# Mutations in a minibinder designed against a Prevotella DUF3256 protein

The target is a DUF3256 family protein from an unclassified Prevotella.

Target sequence: MKKLICFVALAFMMTININAQRKMAALFKEMPDSILSVLTKNNRLDMIDFMDAKMKAQVTNLLEGKSEMTMLSDDSLKIKMSDVMSIKMMVVDAKEEYDSCKQVVCMISTYTIPSTGDYESIVNYYSVKWHPLENPNLVVPLAPVPTSFKHDEKVMSTKPVY

Starting binder sequence: MSEKKKFKMSEAMKIAFTELLKMAGDDKEAQKLAVRQILAAYNVEISEELFEELKELIKEFEEKHGVDSAKEAIKEVVEEIKKIQ

The two are predicted to dock like this:
């Protein structure tokens, strides 16, 4: 009896850990194409499979360009969409429920001017069902995201995120 | 509906949009994908101010690159998004 209880408890703990892992990947697989319209669902599935296989997660997108997932963790990912655009996504905690979940997706889209290195970032939030959210109530407020950096000046500017 | 932010496409976003349109070439369906990708950055309701700025940007792009199809691509994507709102 005690040995069986220990096995069941260990299996339950392992199951809980497995279910908690890779939430970002599961969300990304079910993301509507409209959010990253240059990528197909097959592109997104391939990126995840390549990351799992520890391969370069590069795909040919719908514009015949190369897009690459450069990081995938349990709660975040990064994608270089092109030379001028990159994406970071993070699962973050909220103080209230959105679509019956106290976690939301924060997506940071960064647009870069290749000739100068200047950039601008835009932050968007989504529920776990990928419904857009305006200014969700986060447990840890997002720090201001730098939106531009002029290459020829020692001045950084930050665009407020609402 | 909350009051929308005044739309002003940054220089970096204009460059990103232009590069996506160049990759799409003279293919209207590819141009529509480029338009959708840029518009997805504004995941709240798309305002008439945004649509007017996009029209001006497209007019400038078509004049500079000698392309006629991008205006129709944006028109179709804008109509699609208005139906969803």
């Amino acid at each position: 009896m005690k040995k069986l209880i220990c096995f069941v408890a260990l299996a339950f703990m392992m199951t809980i850990n497995i279910n908690a892992q890779r939430k970002m990947a599961a969300l990304f697989k079910e993301m509507p194409d409209s959010i990253l319209s240059v990528l197909t669902k097959n592109n997104r599935l391939d990126m995840i499979d390549f990351m799992d296989a520890k391969m370069k997660a590069q795909v040919t997108n719908l514009l015949e360009g190369k897009s690459e997932m450069t990081m995938l963790s349990d709660d975040s990912l990064k994608i270089k969409m092109s030379d001028v655009m990159s994406i970071k996504m993070m699962v973050v905690d909220a103080k209230e429920e959105y679509d019956s979940c106290k976690q939301v997706v924060c997506m940071i889209s960064t647009y870069t001017i290749p000739s100068t290195g200047d950039y601008e970032s835009i932050v968007n939030y989504y529920s776990v069902k990928w419904h857009p959210l305006e200014n969700p109530n986060l447990v840890v407020p997002l720090a201001p995201v730098p939106t531009s950096f002029k290459h020829d000046e020692k001045v950084m500017s930050t665009k407020p995120v609402y | 509906m909350s009051e929308k932010k005044k739309f002003k496409m940054s220089e970096a976003m204009k460059i990103a949009f232009t590069e996506l349109l160049k990759m799409a070439g003279d293919d209207k369906e590819a141009q529509k994908l480029a338009v959708r990708q840029i518009l997805a950055a504004y995941n709240v309701e798309i305002s008439e101010e945004l649509f007017e700025e996009l029209k001006e940007l497209i007019k400038e792009f078509e004049e500079k690159h000698g392309v006629d199809s991008a205006k129709e691509a944006i028109k179709e994507v804008v109509e699609e998004i208005k139906k969803i709102q």

All structures and effects described here are computed predictions, and none has been measured in the laboratory.

## L33V

L33, in the binder's second helix, lies against target L62 and L63 and forms a backbone hydrogen bond to target S37. The valine mutant is a better predicted binder than the starting design and becomes the baseline.

V33 keeps these interactions and adds contact with target S37 and V38. The shorter, branched side chain probably fits this largely hydrophobic patch more snugly.

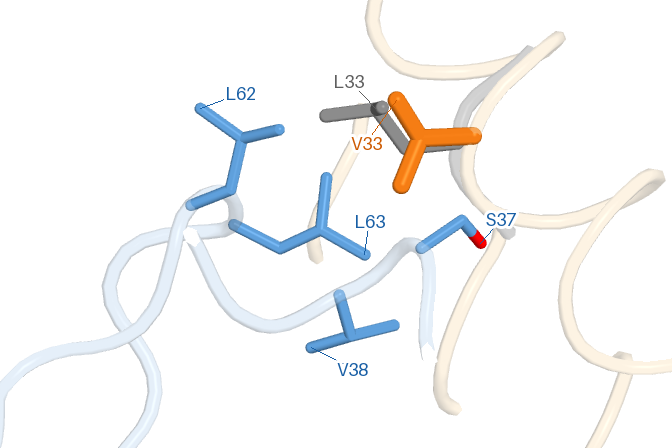
L33V beside target S37, V38, L62 and L63, with the old side chain in gray, the new one in orange and target residues in blue. Here and below, any dashes link polar atoms that lie close in one sampled model; the text goes by what most predictions agree on, which may be fewer bonds.

## K8W, E11I and V44E

Binder K8 is a loop residue with no lasting target contact, E11 in the first helix touches target I113, and V44 grazes target P132 from a loop. Together, the mutations have a negative predicted effect, and the baseline stands.

I11 still meets target I113, while neither W8 nor E44 holds a contact. Binder S10, A16 and R36 even gain contact with target E120, V84 and S37, respectively, so the contacts offer no clear explanation for the decline.

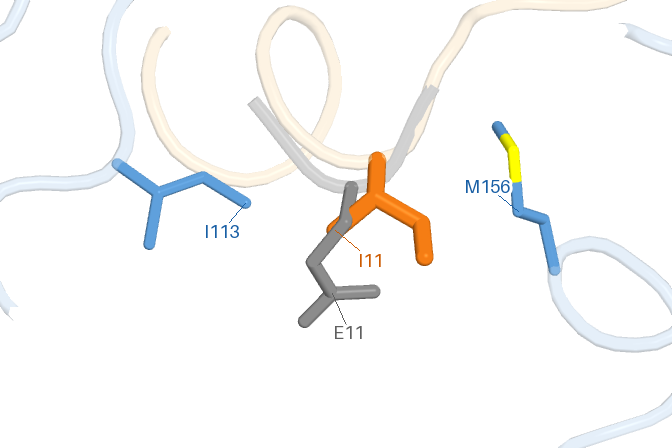
E11I with target I113 and M156.

## S10N, A12L and M23L

Binder S10 hydrogen-bonds to target E120 from just before the first helix. Within that helix, A12 rests on target Y111 and M23 on target L63. The triple mutant is expected to be a much weaker binder and is discarded.

No reliable bound structure emerges. Leucine may be too bulky at position 12, or asparagine may fail to replace the serine's hydrogen bond, but the mutations cannot be judged separately.

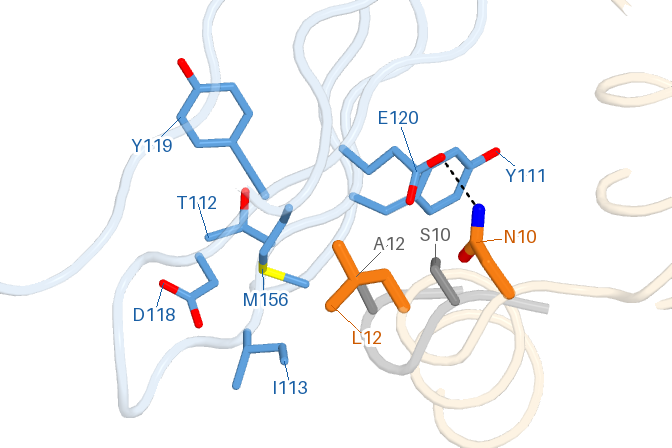
A12L and S10N near target Y111, I113, D118, Y119 and E120.

## A12P and I15Y

Both positions are in the binder's first helix, where A12 contacts target Y111 and I15 contacts target I113. This mutant is a better predicted binder, and both mutations join the baseline.

P12 sits against target Y111, I113, D118, Y119 and E120, while Y15 spans target V84, I113 and P114. Binder S10 and A16 also draw against target E120 and V84. Proline is often tolerated in a helix's first turn, where its compact ring may fill space while the tyrosine covers more nonpolar surface. Either could account for the gain.

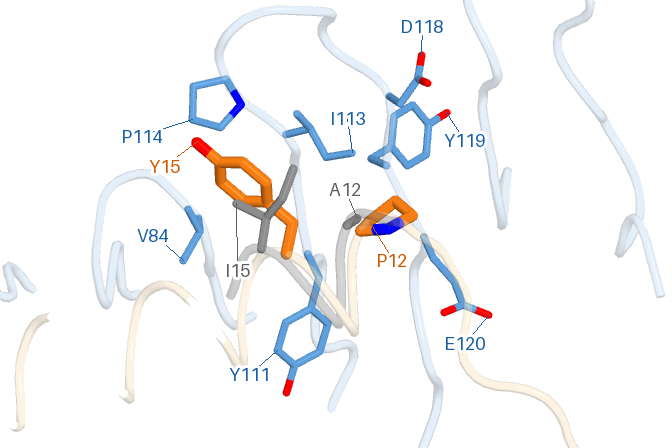
A12P and I15Y with target V84, Y111, I113, P114, D118, Y119 and E120.

## S10R, P12Y and Y15K

These mutations replace binder S10, which bonds to target E120, along with P12 and Y15, which cover the surface around target I113. The predicted effect is strongly negative, so none is kept.

The mutant cannot be placed on the target with confidence, leaving the cause uncertain. Like the earlier mutant containing A12L, it combines a large side chain at position 12 with the loss of S10, suggesting that this region favors small residues.

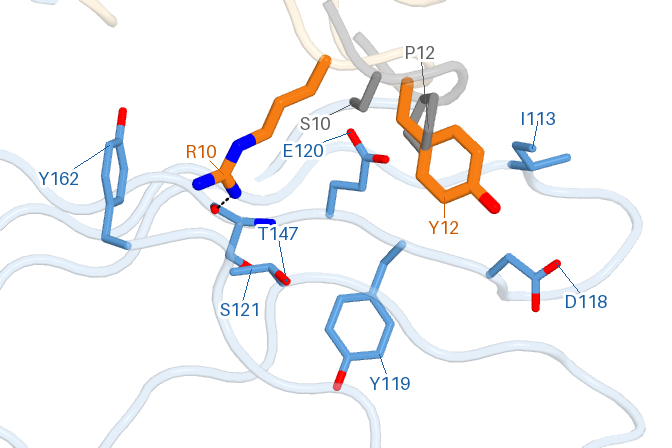
P12Y and S10R near target I113, D118, Y119, E120 and S121.

## E11W and P12T

In the baseline, binder E11 only brushes target I113, whereas P12 lies among target Y111, I113 and D118 to E120. The double mutant is a poorer predicted binder and is set aside.

W11 reaches target I113 and P160, but T12 lacks the proline's contacts with target I113 and D118, and binder S10 no longer nestles against target E120. A looser fit at the start of the helix may outweigh whatever the tryptophan adds.

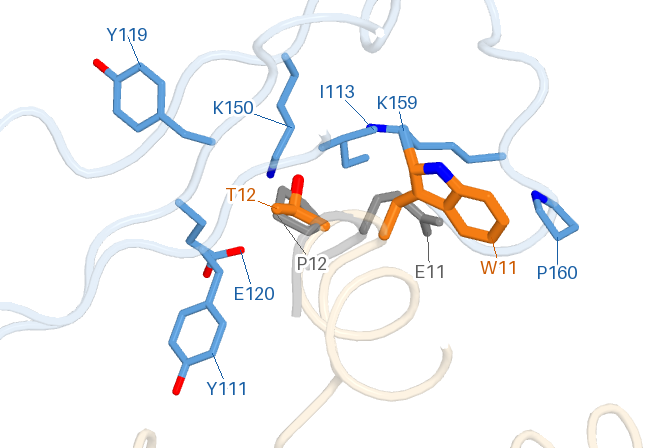
P12T and E11W with target Y111, I113, Y119, E120 and P160.

## M13Y and A41S

M13, in the binder's first helix, contacts target Y111 and I122. A41, in the second, also touches target Y111 and makes a backbone hydrogen bond to target N124. With both replaced, the design is expected to be a weaker binder, and the baseline is unchanged.

Y13 meets the same partners as the methionine, and S41 keeps the backbone bond while adding a hydrogen bond to target Y111. These contacts do not account for the result, although a rigid aromatic ring at position 13 may be hard to accommodate.

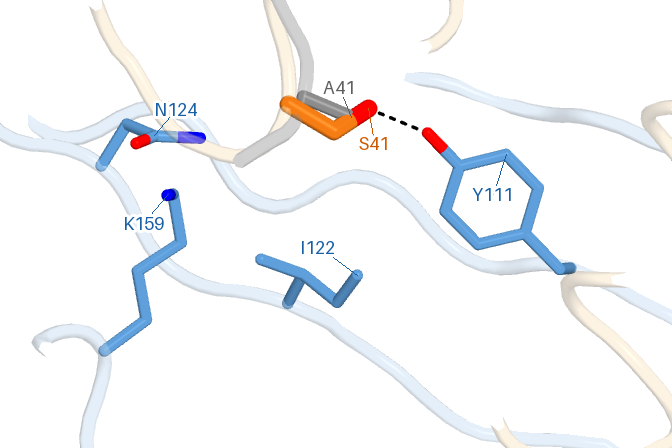
A41S with target Y111, I122 and N124.

## N43Y and V44N

In the loop after the binder's second helix, N43 contacts target N124, Y126 and P132 and hydrogen-bonds to Y126. Binder V44 has only a glancing contact with target P132. The predicted effect is positive, and the pair is carried forward.

Y43 lies against the same residues but hydrogen-bonds to the backbone of target Y125 and L133. N44 lightly touches target N124 and E134. Elsewhere, binder Y42 gains a hydrogen bond to target E120, while binder P12 loses contact with that residue. The benefit could come from either side chain or from a resettling of the loop.

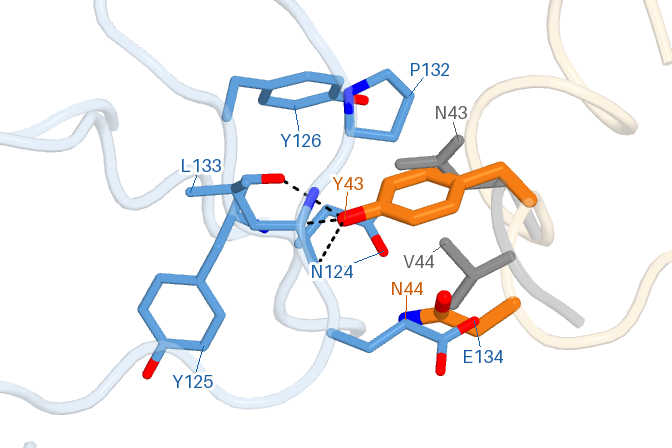
N43Y and V44N with target N124, Y125, Y126, P132, L133 and E134.

## M13K, E19P and Q37R

In the binder's first helix, M13 rests on target Y111 and I122, and E19 on target V84. Q37, in the second helix, fits among target L36, V38 and M85 and hydrogen-bonds to target S37. The mutant is a far poorer predicted binder and is dropped.

No dependable binding arrangement is found, and each mutation is a plausible cause. Lysine and arginine bring charge to largely nonpolar surroundings, and proline in the middle of a helix breaks its backbone hydrogen bonding.

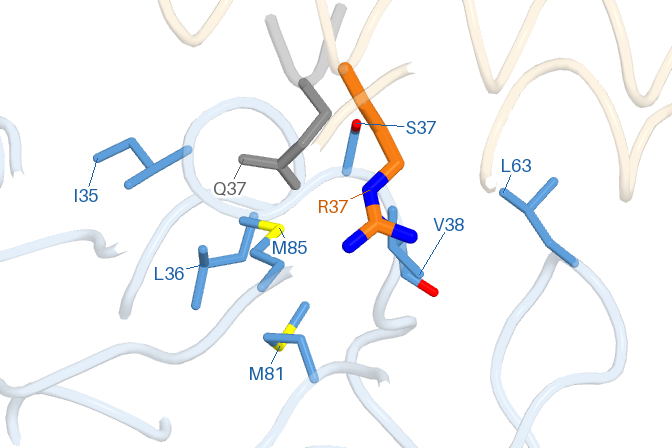
Q37R, laid onto the baseline's bound position, with target I35, L36, S37, V38, L63, M81 and M85.

## A41G

Binder A41 touches target Y111 and bonds through its backbone to target N124. Removing its methyl group gives a design expected to be a weaker binder, so alanine stays.

G41 makes only faint contact with target I122 and N124. The bond from binder Y42 to target E120 also disappears, although binder P12 and R36 gain contact with target E120 and S37. Glycine probably leaves a gap beside target Y111 and may loosen the end of the helix.

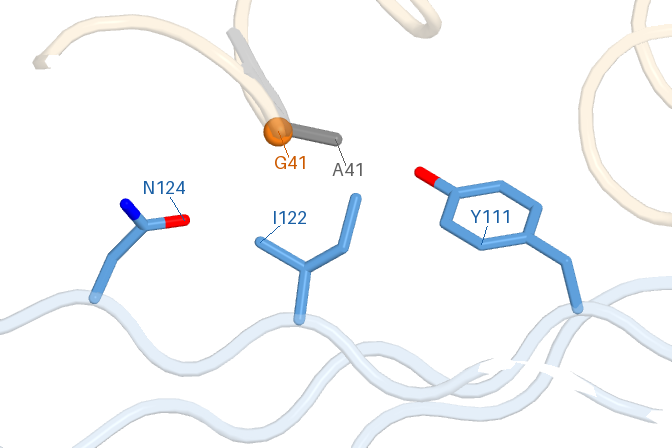
A41G with target Y111, I122 and N124.

## Y43A

Binder Y43 covers target N124, Y126 and P132 and bonds to the backbone of target Y125 and L133. The predicted effect of trimming it to alanine is negligible, and the baseline retains tyrosine.

A43 merely grazes target N124, so the tyrosine's extensive contacts appear dispensable. The earlier gain from N43Y and V44N may therefore owe more to position 44, or to removing N43, than to the aromatic ring.

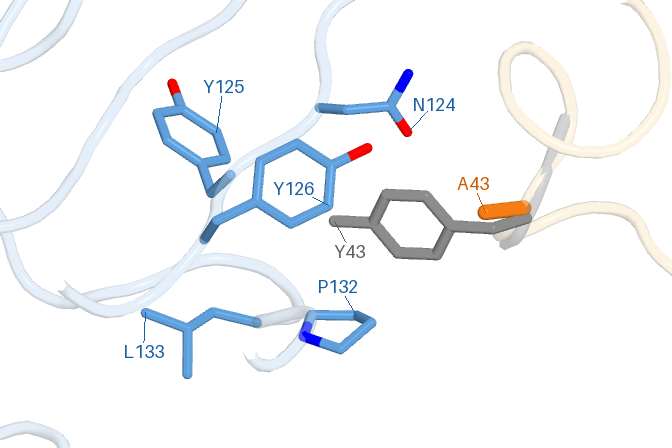
Y43A with target N124, Y125, Y126, P132 and L133.

## A30L and E56K

A30, in the binder's second helix, just reaches target L63, and E56, in the third, has no persistent target contact. The mutant is expected to bind about as well as the baseline and is not adopted.

L30 makes fuller contact with target L63, and K56 remains away from the interface. More hydrophobic contact at this edge seems to add little, unless the charge reversal masks a benefit.

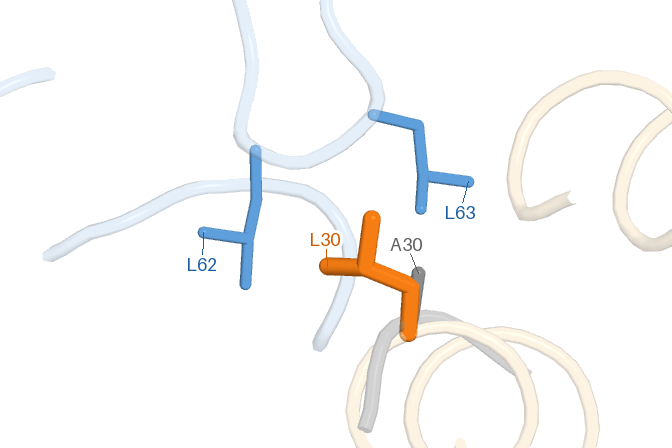
A30L with target L62 and L63.

## E11I, M13T and A41S

Binder E11 brushes target I113, M13 lies against target Y111 and I122, and A41 contacts target Y111 and N124. This combination is expected to be a stronger binder and becomes the baseline.

I11 remains marginal to the interface. T13 keeps contact with target Y111 and hydrogen-bonds to target E120. S41 both touches and hydrogen-bonds to target Y111 while keeping its backbone bond to N124. Binder I38 also comes against target Y111, as binder P12 leaves it.

E11I and A41S each appeared earlier in a poorer predicted binder, so their value may depend on accompanying mutations. Small hydroxyl-bearing residues plausibly suit the polar groups of target Y111 and E120, but no single mutation can be credited.

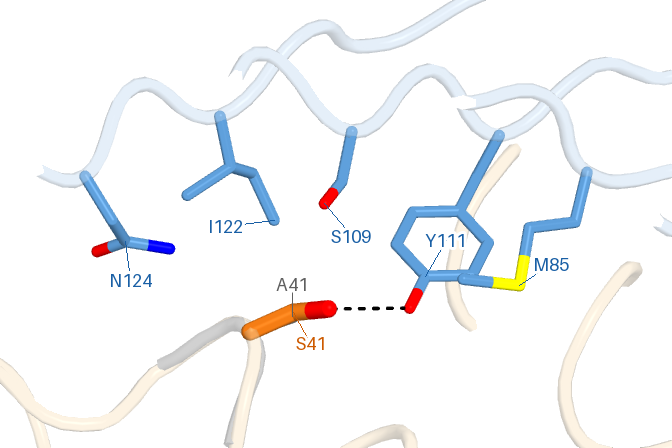
A41S with target M85, S109, Y111, I122 and N124.

## T13G, T18N and S41G

Binder T13 and S41 both touch target Y111, and they hydrogen-bond to target E120 and Y111, respectively. T18, in the binder's first helix, has no regular target partner. The predicted effect is negative, and the mutations are not retained.

G13 only skims target Y111 and E120, G41 keeps just the backbone bond to target N124, and N18 makes no lasting contact. Binder P12 and Y42 move against target Y111, but binder I38 leaves it, and binder Q37 loses a bond to the backbone of target I35. As with A41G, glycine probably gives up both close fit and helix stability.

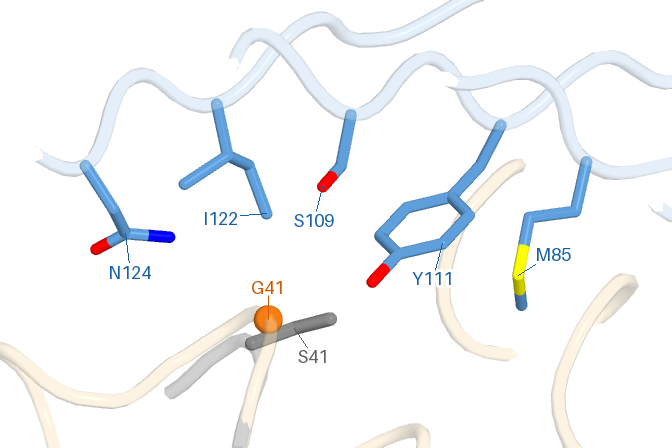
S41G with target M85, S109, Y111, I122 and N124.

## R36K and S41V

In the binder's second helix, R36 lies against target S37, and S41 hydrogen-bonds to target Y111 and N124. The mutant is a much poorer predicted binder, and the baseline holds.

K36 has only slight contact with target S37. V41 keeps the backbone bond and touches target S109, Y111 and I122, but cannot hydrogen-bond to Y111, which binder P12 now contacts again. Since alanine also lacks that bond and is tolerated, crowding by the branched valine is a likelier explanation, though R36K may contribute.

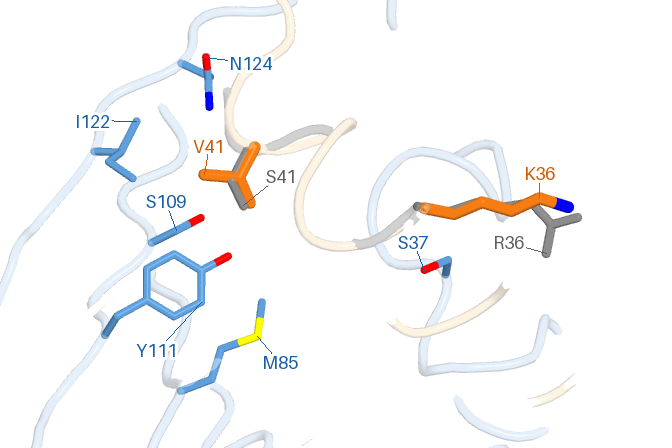
S41V and R36K with target S37, M85, S109, Y111, I122 and N124.

## The resulting design

The best design carries E11I, A12P, M13T, I15Y, L33V, A41S, N43Y and V44N. It is a far better predicted binder than the starting design, and its interface is modelled with confidence.

Final binder sequence: MSEKKKFKMSIPTKYAFTELLKMAGDDKEAQKVAVRQILASYYNEISEELFEELKELIKEFEEKHGVDSAKEAIKEVVEEIKKIQ

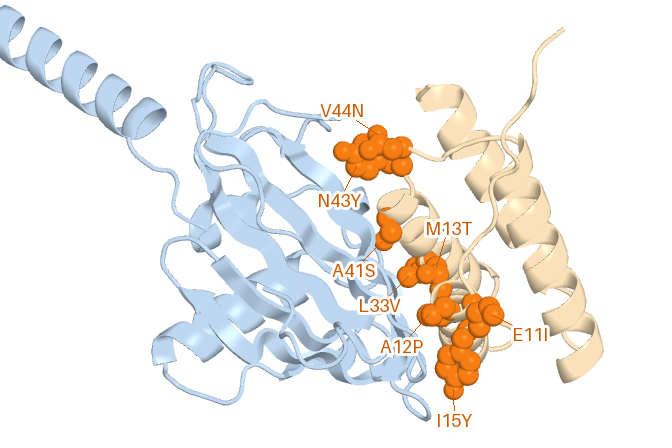
The whole final complex, with the target in pale blue, the binder in pale orange and side chains that differ from the start as orange spheres.

## What the predictions favor

The binder's first two helices carry most of the interface. Around the start of the first, the predictions favor compact residues: S10 and T13 hydrogen-bonding to target E120, and P12 against target I113, D118 and Y119. Farther along, they favor nonpolar contact, with Y15 over target V84, I113 and P114, and A16 against target V84 and Y111. Binder L20 and M23 cover target L63. Support for these choices comes from combined mutations or modelled contacts.

In the second helix, valine is favored over leucine at position 33, beside target V38, L62 and L63. Binder Q37 bonds to the target backbone at I35, S37 and V38, and binder Y42 bridges target E120 and I122. Position 41 appears to need a small side chain, serine or alanine, next to target Y111. Extra contact at binder positions 30 and 43 brings little predicted benefit.

The predictions disfavor glycine at position 41. Less certainly, because other mutations accompany them, they disfavor valine at 41, larger replacements for S10, bulky residues at 12, glycine or tyrosine at 13, positive charge at 13, 15 or 37, and proline in the middle of the first helix.